# Nanobody design against a phage tail protein

Target, a phage tail protein or one domain of it: MLTINTNGKVLELKFGLGELNAVDKALGLEIEKINLGEGFEMLVPKLQTANPLALAKIIPALTLNQPGRPKTEDEVLEVLKAVKEQFGSLQAFCDAVLNEMKHHFLTQDLVKDIEVTVPTQTTVQ

Starting nanobody (both chains are numbered sequentially): QVQLVESGGGLVQPGGSLRLSCVASGFTVSTDVMNWFRQAPGKEREFVAGVYGIDGFAYYADSVKGRFTVSRDDAKNTVYLQMNSLKPEDTGVYYCKRFSLSTGESLWGQGTQVTVSS

Structure prediction before any mutation:
Amino acid sequence: MLTINTNGKVLELKFGLGELNAVDKALGLEIEKINLGEGFEMLVPKLQTANPLALAKIIPALTLNQPGRPKTEDEVLEVLKAVKEQFGSLQAFCDAVLNEMKHHFLTQDLVKDIEVTVPTQTTVQ
Amino acid sequence: QVQLVESGGGLVQPGGSLRLSCVASGFTVSTDVMNWFRQAPGKEREFVAGVYGIDGFAYYADSVKGRFTVSRDDAKNTVYLQMNSLKPEDTGVYYCKRFSLSTGESLWGQGTQVTVSS
Repeated sequence: MLTINTNGKVLELKFGLGELNAVDKALGLEIEKINLGEGFEMLVPKLQTANPLALAKIIPALTLNQPGRPKTEDEVLEVLKAVKEQFGSLQAFCDAVLNEMKHHFLTQDLVKDIEVTVPTQTTVQ
Repeated sequence: QVQLVESGGGLVQPGGSLRLSCVASGFTVSTDVMNWFRQAPGKEREFVAGVYGIDGFAYYADSVKGRFTVSRDDAKNTVYLQMNSLKPEDTGVYYCKRFSLSTGESLWGQGTQVTVSS
């Protein structure tokens, strides 16, 4: 389970059908005002590059229907600042999201070949 | 009372190793975000490495990947930073930081000095 805290509100990043459908729409390719989909396929690449504009779409989608969900541009910016403070960098947060995706049925195959590590070597002597 | 105590800093030659410890009391390290930061003289405090979640997911700044390893001993409520292949650029005060996911509060340790001197 991956959670974040913004202004004292706890948000859980969820990877259900509703949340991933929202990701698909938010990152989807749009040509001539028609959304062609394929946004879900962009989730992993956008997380790997820690694109802040993509994160501004991903976080609201993964927190869909939660009371503290960021809805305005300013609220999204505050969440980005909060996760950067909490994880040390946006890339570190994205790496945490990629690791969490390994634990969810709908996303686990997208990330199974990606090296997202738990602490390597608690040294056993 | 909520407290972080860093230790293990010192003077080391380039290429050497140090192991830092951050002992926590008053909260459980496995339920929060635990980070290491460092600050060189005249520079801003910068992120180094961290550990999050029940599975102990570790993450690193690019400048230390492959040289530093963060780990967590939940039984001792302690976070470690193993620093290998140290460079003069790694010199600074190293801080342990806890972020509470339940309250949104941050807590900093007092820091431990690391000096890498040629």

All structures and changes in binding described here are computed, not measured.

## The CDR loops and the target's helices

Design 1 combines Asp55Ser, Phe57Ile, Lys97Val and Leu101Phe. In the starting nanobody, the first incumbent, Asp55 hydrogen-bonds to target Asn99 and His103, while Phe57 rests on target Asp95, Ala96, Asn99, Val116 and Thr117. Lys97 bonds to the backbone of target Glu85, and Leu101's backbone to target Asn5. Is this design better, worse or the same for binding?

Prediction: Much worse. No reliable binding arrangement emerges, and the blame cannot be divided among four mutations.

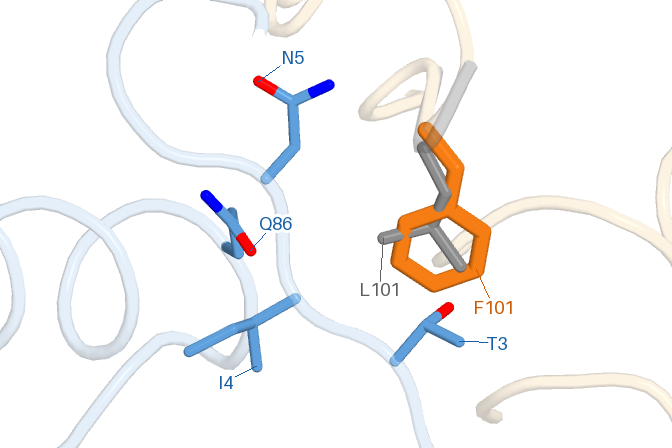
Leu101Phe overlaid on the incumbent's pose near target Thr3, Ile4, Asn5 and Gln86, with the old side chain gray, the new one orange and target residues blue. These views use one predicted model apiece and draw its polar contacts as dashes; the text counts only contacts that most of the models share.

Design 2 makes Asn35Ser in CDR1, where Asn35 hydrogen-bonds to the backbone of target Gln86. If built, would it beat the incumbent?

Prediction: Probably not; it would fall far short. The nanobody no longer settles convincingly on the target. Serine is polar but shorter, and may be unable to reach that backbone.

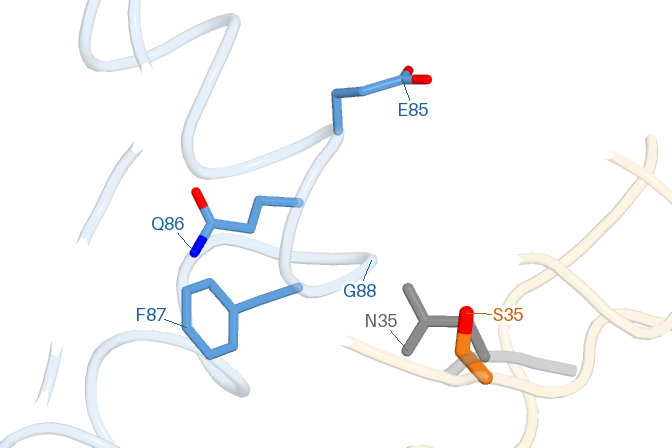
Asn35Ser beside target Glu85, Gln86, Phe87 and Gly88.

Design 3 combines Asn35Leu, Asp55Asn, Gly56Leu and Phe57Leu. It replaces the hydrogen-bonding Asn35 and Asp55, the broadly packed Phe57, and a glycine that grazes target Pro119. Does it sacrifice binding strength?

Prediction: Yes, a great deal. Its placement is uncertain. Leucine cannot make Asn35's side-chain hydrogen bond, though any of the mutations could contribute.

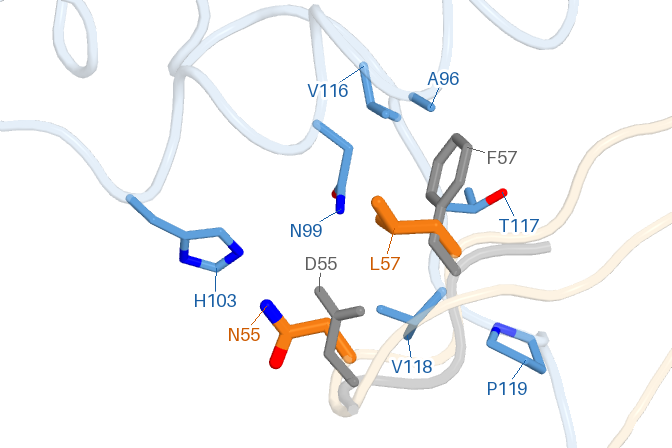
Phe57Leu and Asp55Asn overlaid on the incumbent's pose near target Ala96, Asn99, His103 and Val116.

Design 4 combines Val33Gln, Phe57Lys, Tyr59Glu and Phe99Leu. Val33 brushes target Gln86 and Phe87, and Phe57 covers the patch around target Ala96. Tyr59 lies against target Phe87 and Ala92, and the binder's Phe99 against target Asn5 and Gln86. Is binding better, worse or the same?

Prediction: Much worse, with no dependable pose. Three aromatic rings go at once, and charges at 57 and 59 plausibly suit these partly nonpolar surfaces poorly. The starting nanobody remains the incumbent.

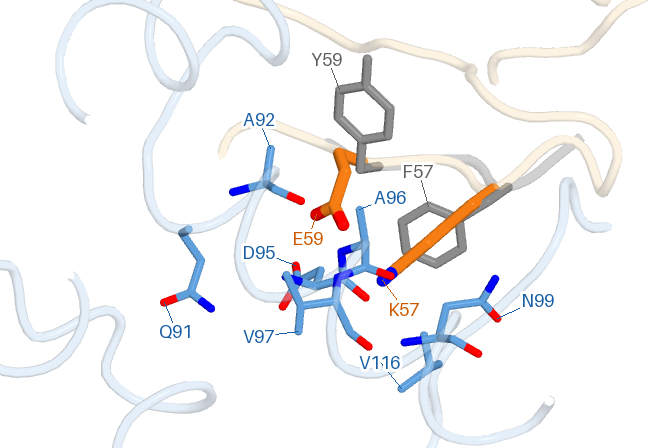
Phe57Lys and Tyr59Glu overlaid on the incumbent's pose near target Ala92, Asp95, Ala96 and Val116.

## CDR2 and its surroundings

Design 5 pairs Gly56Ala with Tyr59Met. Gly56 only skims target Pro119, while Tyr59 packs against target Phe87 and Ala92. Would this design outdo the incumbent?

Prediction: Most likely, yes, and it becomes the incumbent with both mutations. Met59 keeps tyrosine's partners, Ala56 grazes target Thr120, and the binder's Val33 now packs against target Phe87. Flexible methionine may fit this nonpolar patch, or alanine may steady the loop; their effects are not separated.

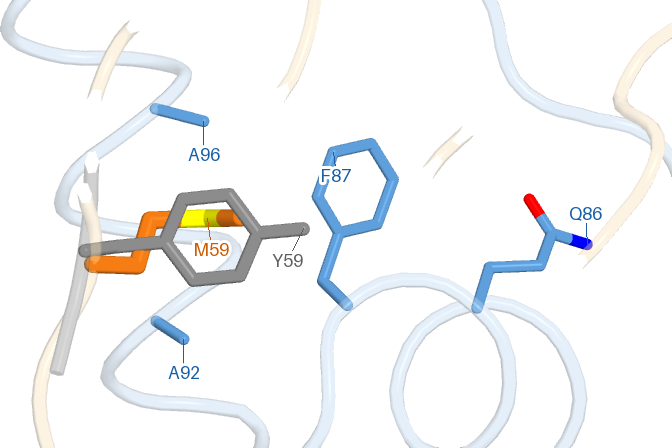
Tyr59Met beside target Gln86, Phe87, Ala92 and Ala96.

Design 6 pairs Asp55Thr with Phe99Lys. In the new incumbent, Asp55 only brushes target Asn99, His103, Thr120 and Gln121, while Phe99 in CDR3 rests on target Asn5 and Gln86. Does the pair cost binding strength?

Prediction: Yes, heavily. No trustworthy complex is found. Trading a packed ring for a flexible, charged chain could explain this, but so could the change at 55.

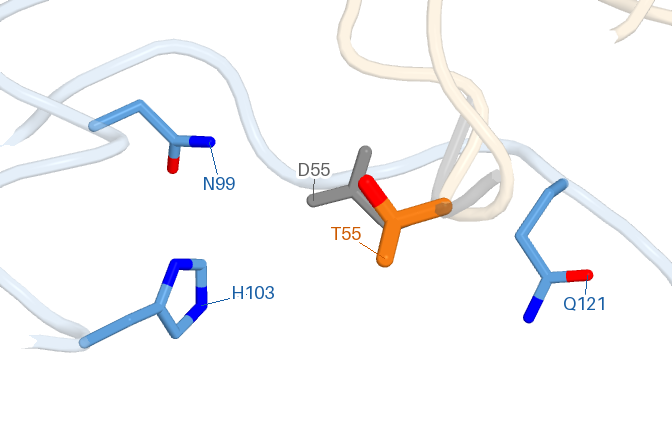
Asp55Thr overlaid on the incumbent's pose near target Asn99, His103 and Gln121.

Design 7 makes Tyr52Phe. Tyr52 hydrogen-bonds to the backbone of target Met1 and Thr3 and packs against target Leu2 and Phe87. Does it bind better, worse or the same?

Prediction: Worse. The ring keeps its packing and adds target Ala96, but its hydrogen bonds vanish, as does the bond from the binder's Asn35 to target Gln86. The hydroxyl probably anchors the ring to the target's N-terminus in a way that packing cannot replace.

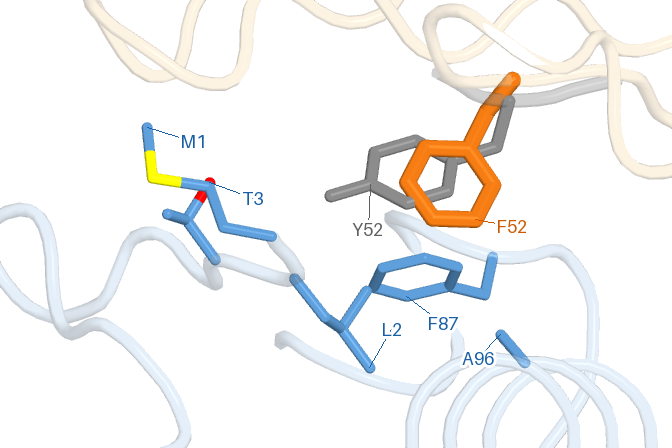
Tyr52Phe among target Met1, Leu2, Thr3, Phe87 and Ala96.

Design 8 makes Met59Val, at the residue lying against target Phe87 and Ala92. If built, would it beat the incumbent?

Prediction: Probably not; it would trail badly. The pose becomes unreliable. Both tyrosine and methionine cover this patch, so short, branched valine probably lacks the reach.

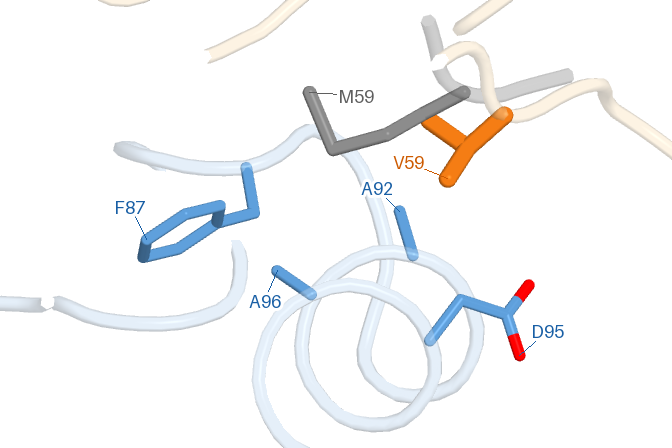
Met59Val near target Phe87, Ala92, Asp95 and Ala96.

Design 9 makes Asp55His, at a residue in light contact with target Asn99, His103, Thr120 and Gln121. Is binding strength sacrificed?

Prediction: Yes, severely, and no clear binding mode remains. Such light contacts do not explain the loss. Aspartate's charge or its influence on the loop's shape may matter.

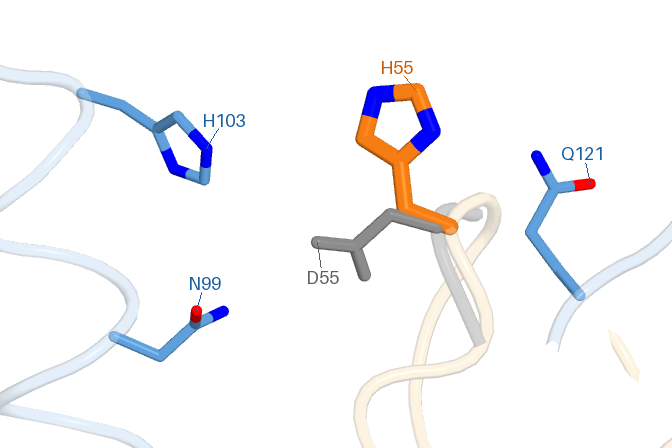
Asp55His overlaid on the incumbent's pose near target Asn99, His103 and Gln121.

Design 10 pairs Asn35Val with Ala56His. Asn35 bonds to the backbone of target Gln86, and Ala56 just reaches target Thr120. Is the result better, worse or the same?

Prediction: Much worse, again without a credible pose. Valine cannot supply the hydrogen bond, which fits the other replacements of Asn35, although histidine's bulk may also count.

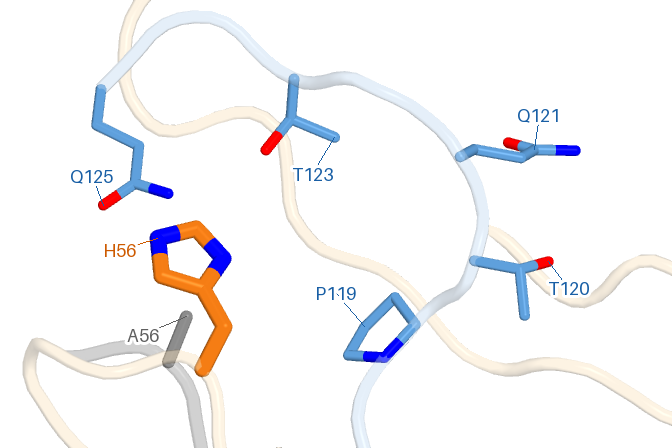
Ala56His near target Pro119, Thr120 and Gln121.

Design 11 pairs Tyr52Phe with Phe57Tyr. Tyr52 bonds to the target's N-terminal backbone, while Phe57 lies across target Asp95, Ala96, Asn99, Val116 and Thr117. Would this pair outperform the incumbent?

Prediction: Probably not; it would fall far behind, and design 5 stays the incumbent. The complex is poorly defined. Tyr52Phe alone does less harm, suggesting that a hydroxyl at 57 adds a penalty, perhaps through crowding.

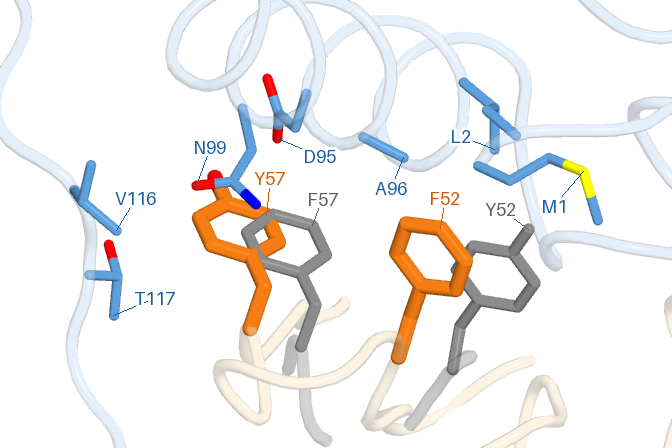
Phe57Tyr and Tyr52Phe near target Met1, Leu2, Asp95, Ala96, Asn99 and Val116.

## CDR1 and CDR3 around target Gln86

Design 12 makes Val33Thr in CDR1, where Val33 packs against target Phe87. Does it give up binding strength?

Prediction: No, strength improves greatly, and this becomes the incumbent. Thr33 packs against target Gln86 instead. The binder's Phe37, Phe99 and Leu101 gain packing on target Gly88, Glu85 and Thr3, respectively. Threonine keeps valine's shape but swaps a methyl for a hydroxyl, which probably suits the polar glutamine and helps the nanobody seat itself.

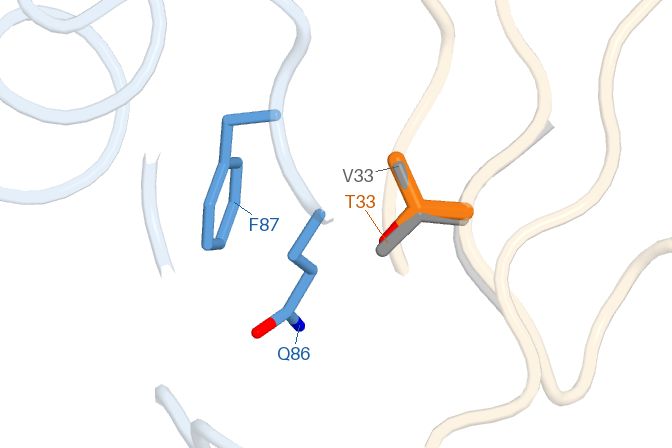
Val33Thr beside target Gln86 and Phe87.

Design 13 combines Met59Tyr, Phe99Tyr, Ser102Asn and Gly104Ala. Met59 covers target Phe87 and Ala92, and Phe99 covers target Asn5, Glu85 and Gln86. Ser102 and Gly104 only graze target Asn5. Is binding better, worse or the same?

Prediction: Better, and all four mutations pass into the new incumbent. Tyr59 keeps the same partners, while Tyr99 retains target Glu85 and Gln86 but leaves Asn5. Ala104 and Leu101 now pack against target Asn5, and Asn102 brushes it and target Val10. The binder's Phe37 loses its packing on target Gly88. A closer fit of CDR3 to the target's strand may help, but no single mutation can be credited.

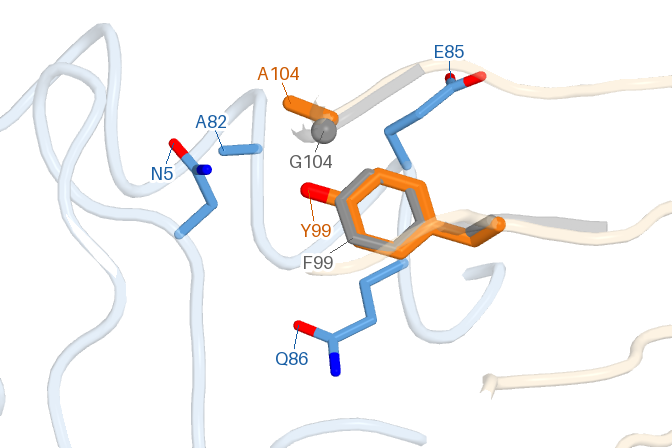
Phe99Tyr and Gly104Ala near target Asn5, Ala82, Glu85 and Gln86.

Design 14 pairs Tyr99Phe with Ala104Gly. Tyr99 rests on target Glu85 and Gln86, and Ala104 on target Asn5. If built, would it beat the incumbent?

Prediction: Probably not; they would be about even, so the incumbent stays. Phe99 regains target Asn5, Gly104 merely grazes it, and Asn102's backbone bonds to it. Leu101 loses packing on target Asn5 and Val10, and Tyr52 loses a hydrogen bond to target Thr3. These changes may cancel. The tie suggests that design 13 owes its gain more to Met59Tyr, Ser102Asn or both.

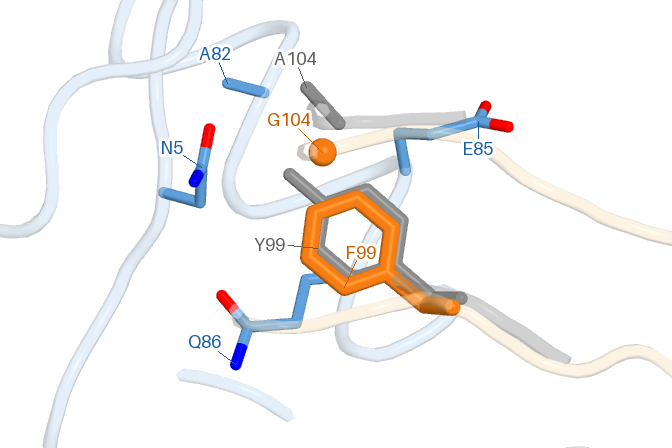
Tyr99Phe and Ala104Gly near target Asn5, Ala82, Glu85 and Gln86.

Design 15 makes Thr33Val. In the incumbent, Thr33 both packs against target Gln86 and hydrogen-bonds to it. Does the mutation sacrifice binding strength?

Prediction: Yes, a great deal. Valine still touches target Gln86 but cannot hydrogen-bond, and the pose shifts. The binder's Phe47 loses packing on target Ala92, and Leu101 on target Thr3 and Asn5. Together with design 12, this suggests that the hydroxyl helps position the whole interface.

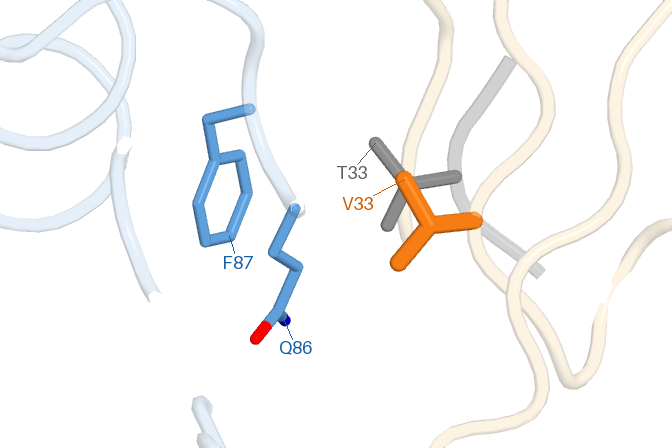
Thr33Val beside target Gln86 and Phe87.

## The whole interface

Design 13 is the best overall, with a confidently modelled interface and far better predicted binding than the start. It carries Val33Thr, Gly56Ala, Phe99Tyr, Ser102Asn and Gly104Ala, with tyrosine restored at 59.

Final sequence: QVQLVESGGGLVQPGGSLRLSCVASGFTVSTDTMNWFRQAPGKEREFVAGVYGIDAFAYYADSVKGRFTVSRDDAKNTVYLQMNSLKPEDTGVYYCKRYSLNTAESLWGQGTQVTVSS

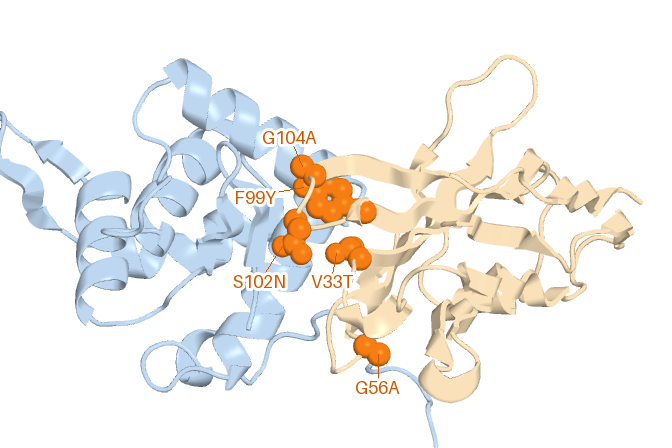
The final complex, with the target pale blue, the binder pale orange and side chains that differ from the start as orange spheres.

The predictions favor precise polar contacts around target Glu85 and Gln86. Threonine at binder position 33 bonds to the Gln86 side chain and gives the clearest single gain, while asparagine at 35 reaches the Gln86 backbone. Lys97 forms a salt bridge with target Glu85, and Ser106 hydrogen-bonds to it, though neither is tested alone.

For packing, they favor tyrosine at 52, with its hydroxyl on the target's N-terminal backbone, and phenylalanine at 57 over target Ala96 and Val116. Position 59 needs the reach of tyrosine or methionine to cover target Phe87 and Ala92, and either phenylalanine or tyrosine serves at 99. Framework Phe47 rests on target Gly88 and Ala92, and Leu101 lies along the target's strand from Thr3 to Asn5.

They disfavor removing the hydroxyl at 33 or 52, shortening 35 or 59, and putting histidine in place of Asp55. Every design that alters Asn35, Asp55 or Phe57 has much weaker predicted binding, though most also carry other mutations, so the predictions favor keeping all three.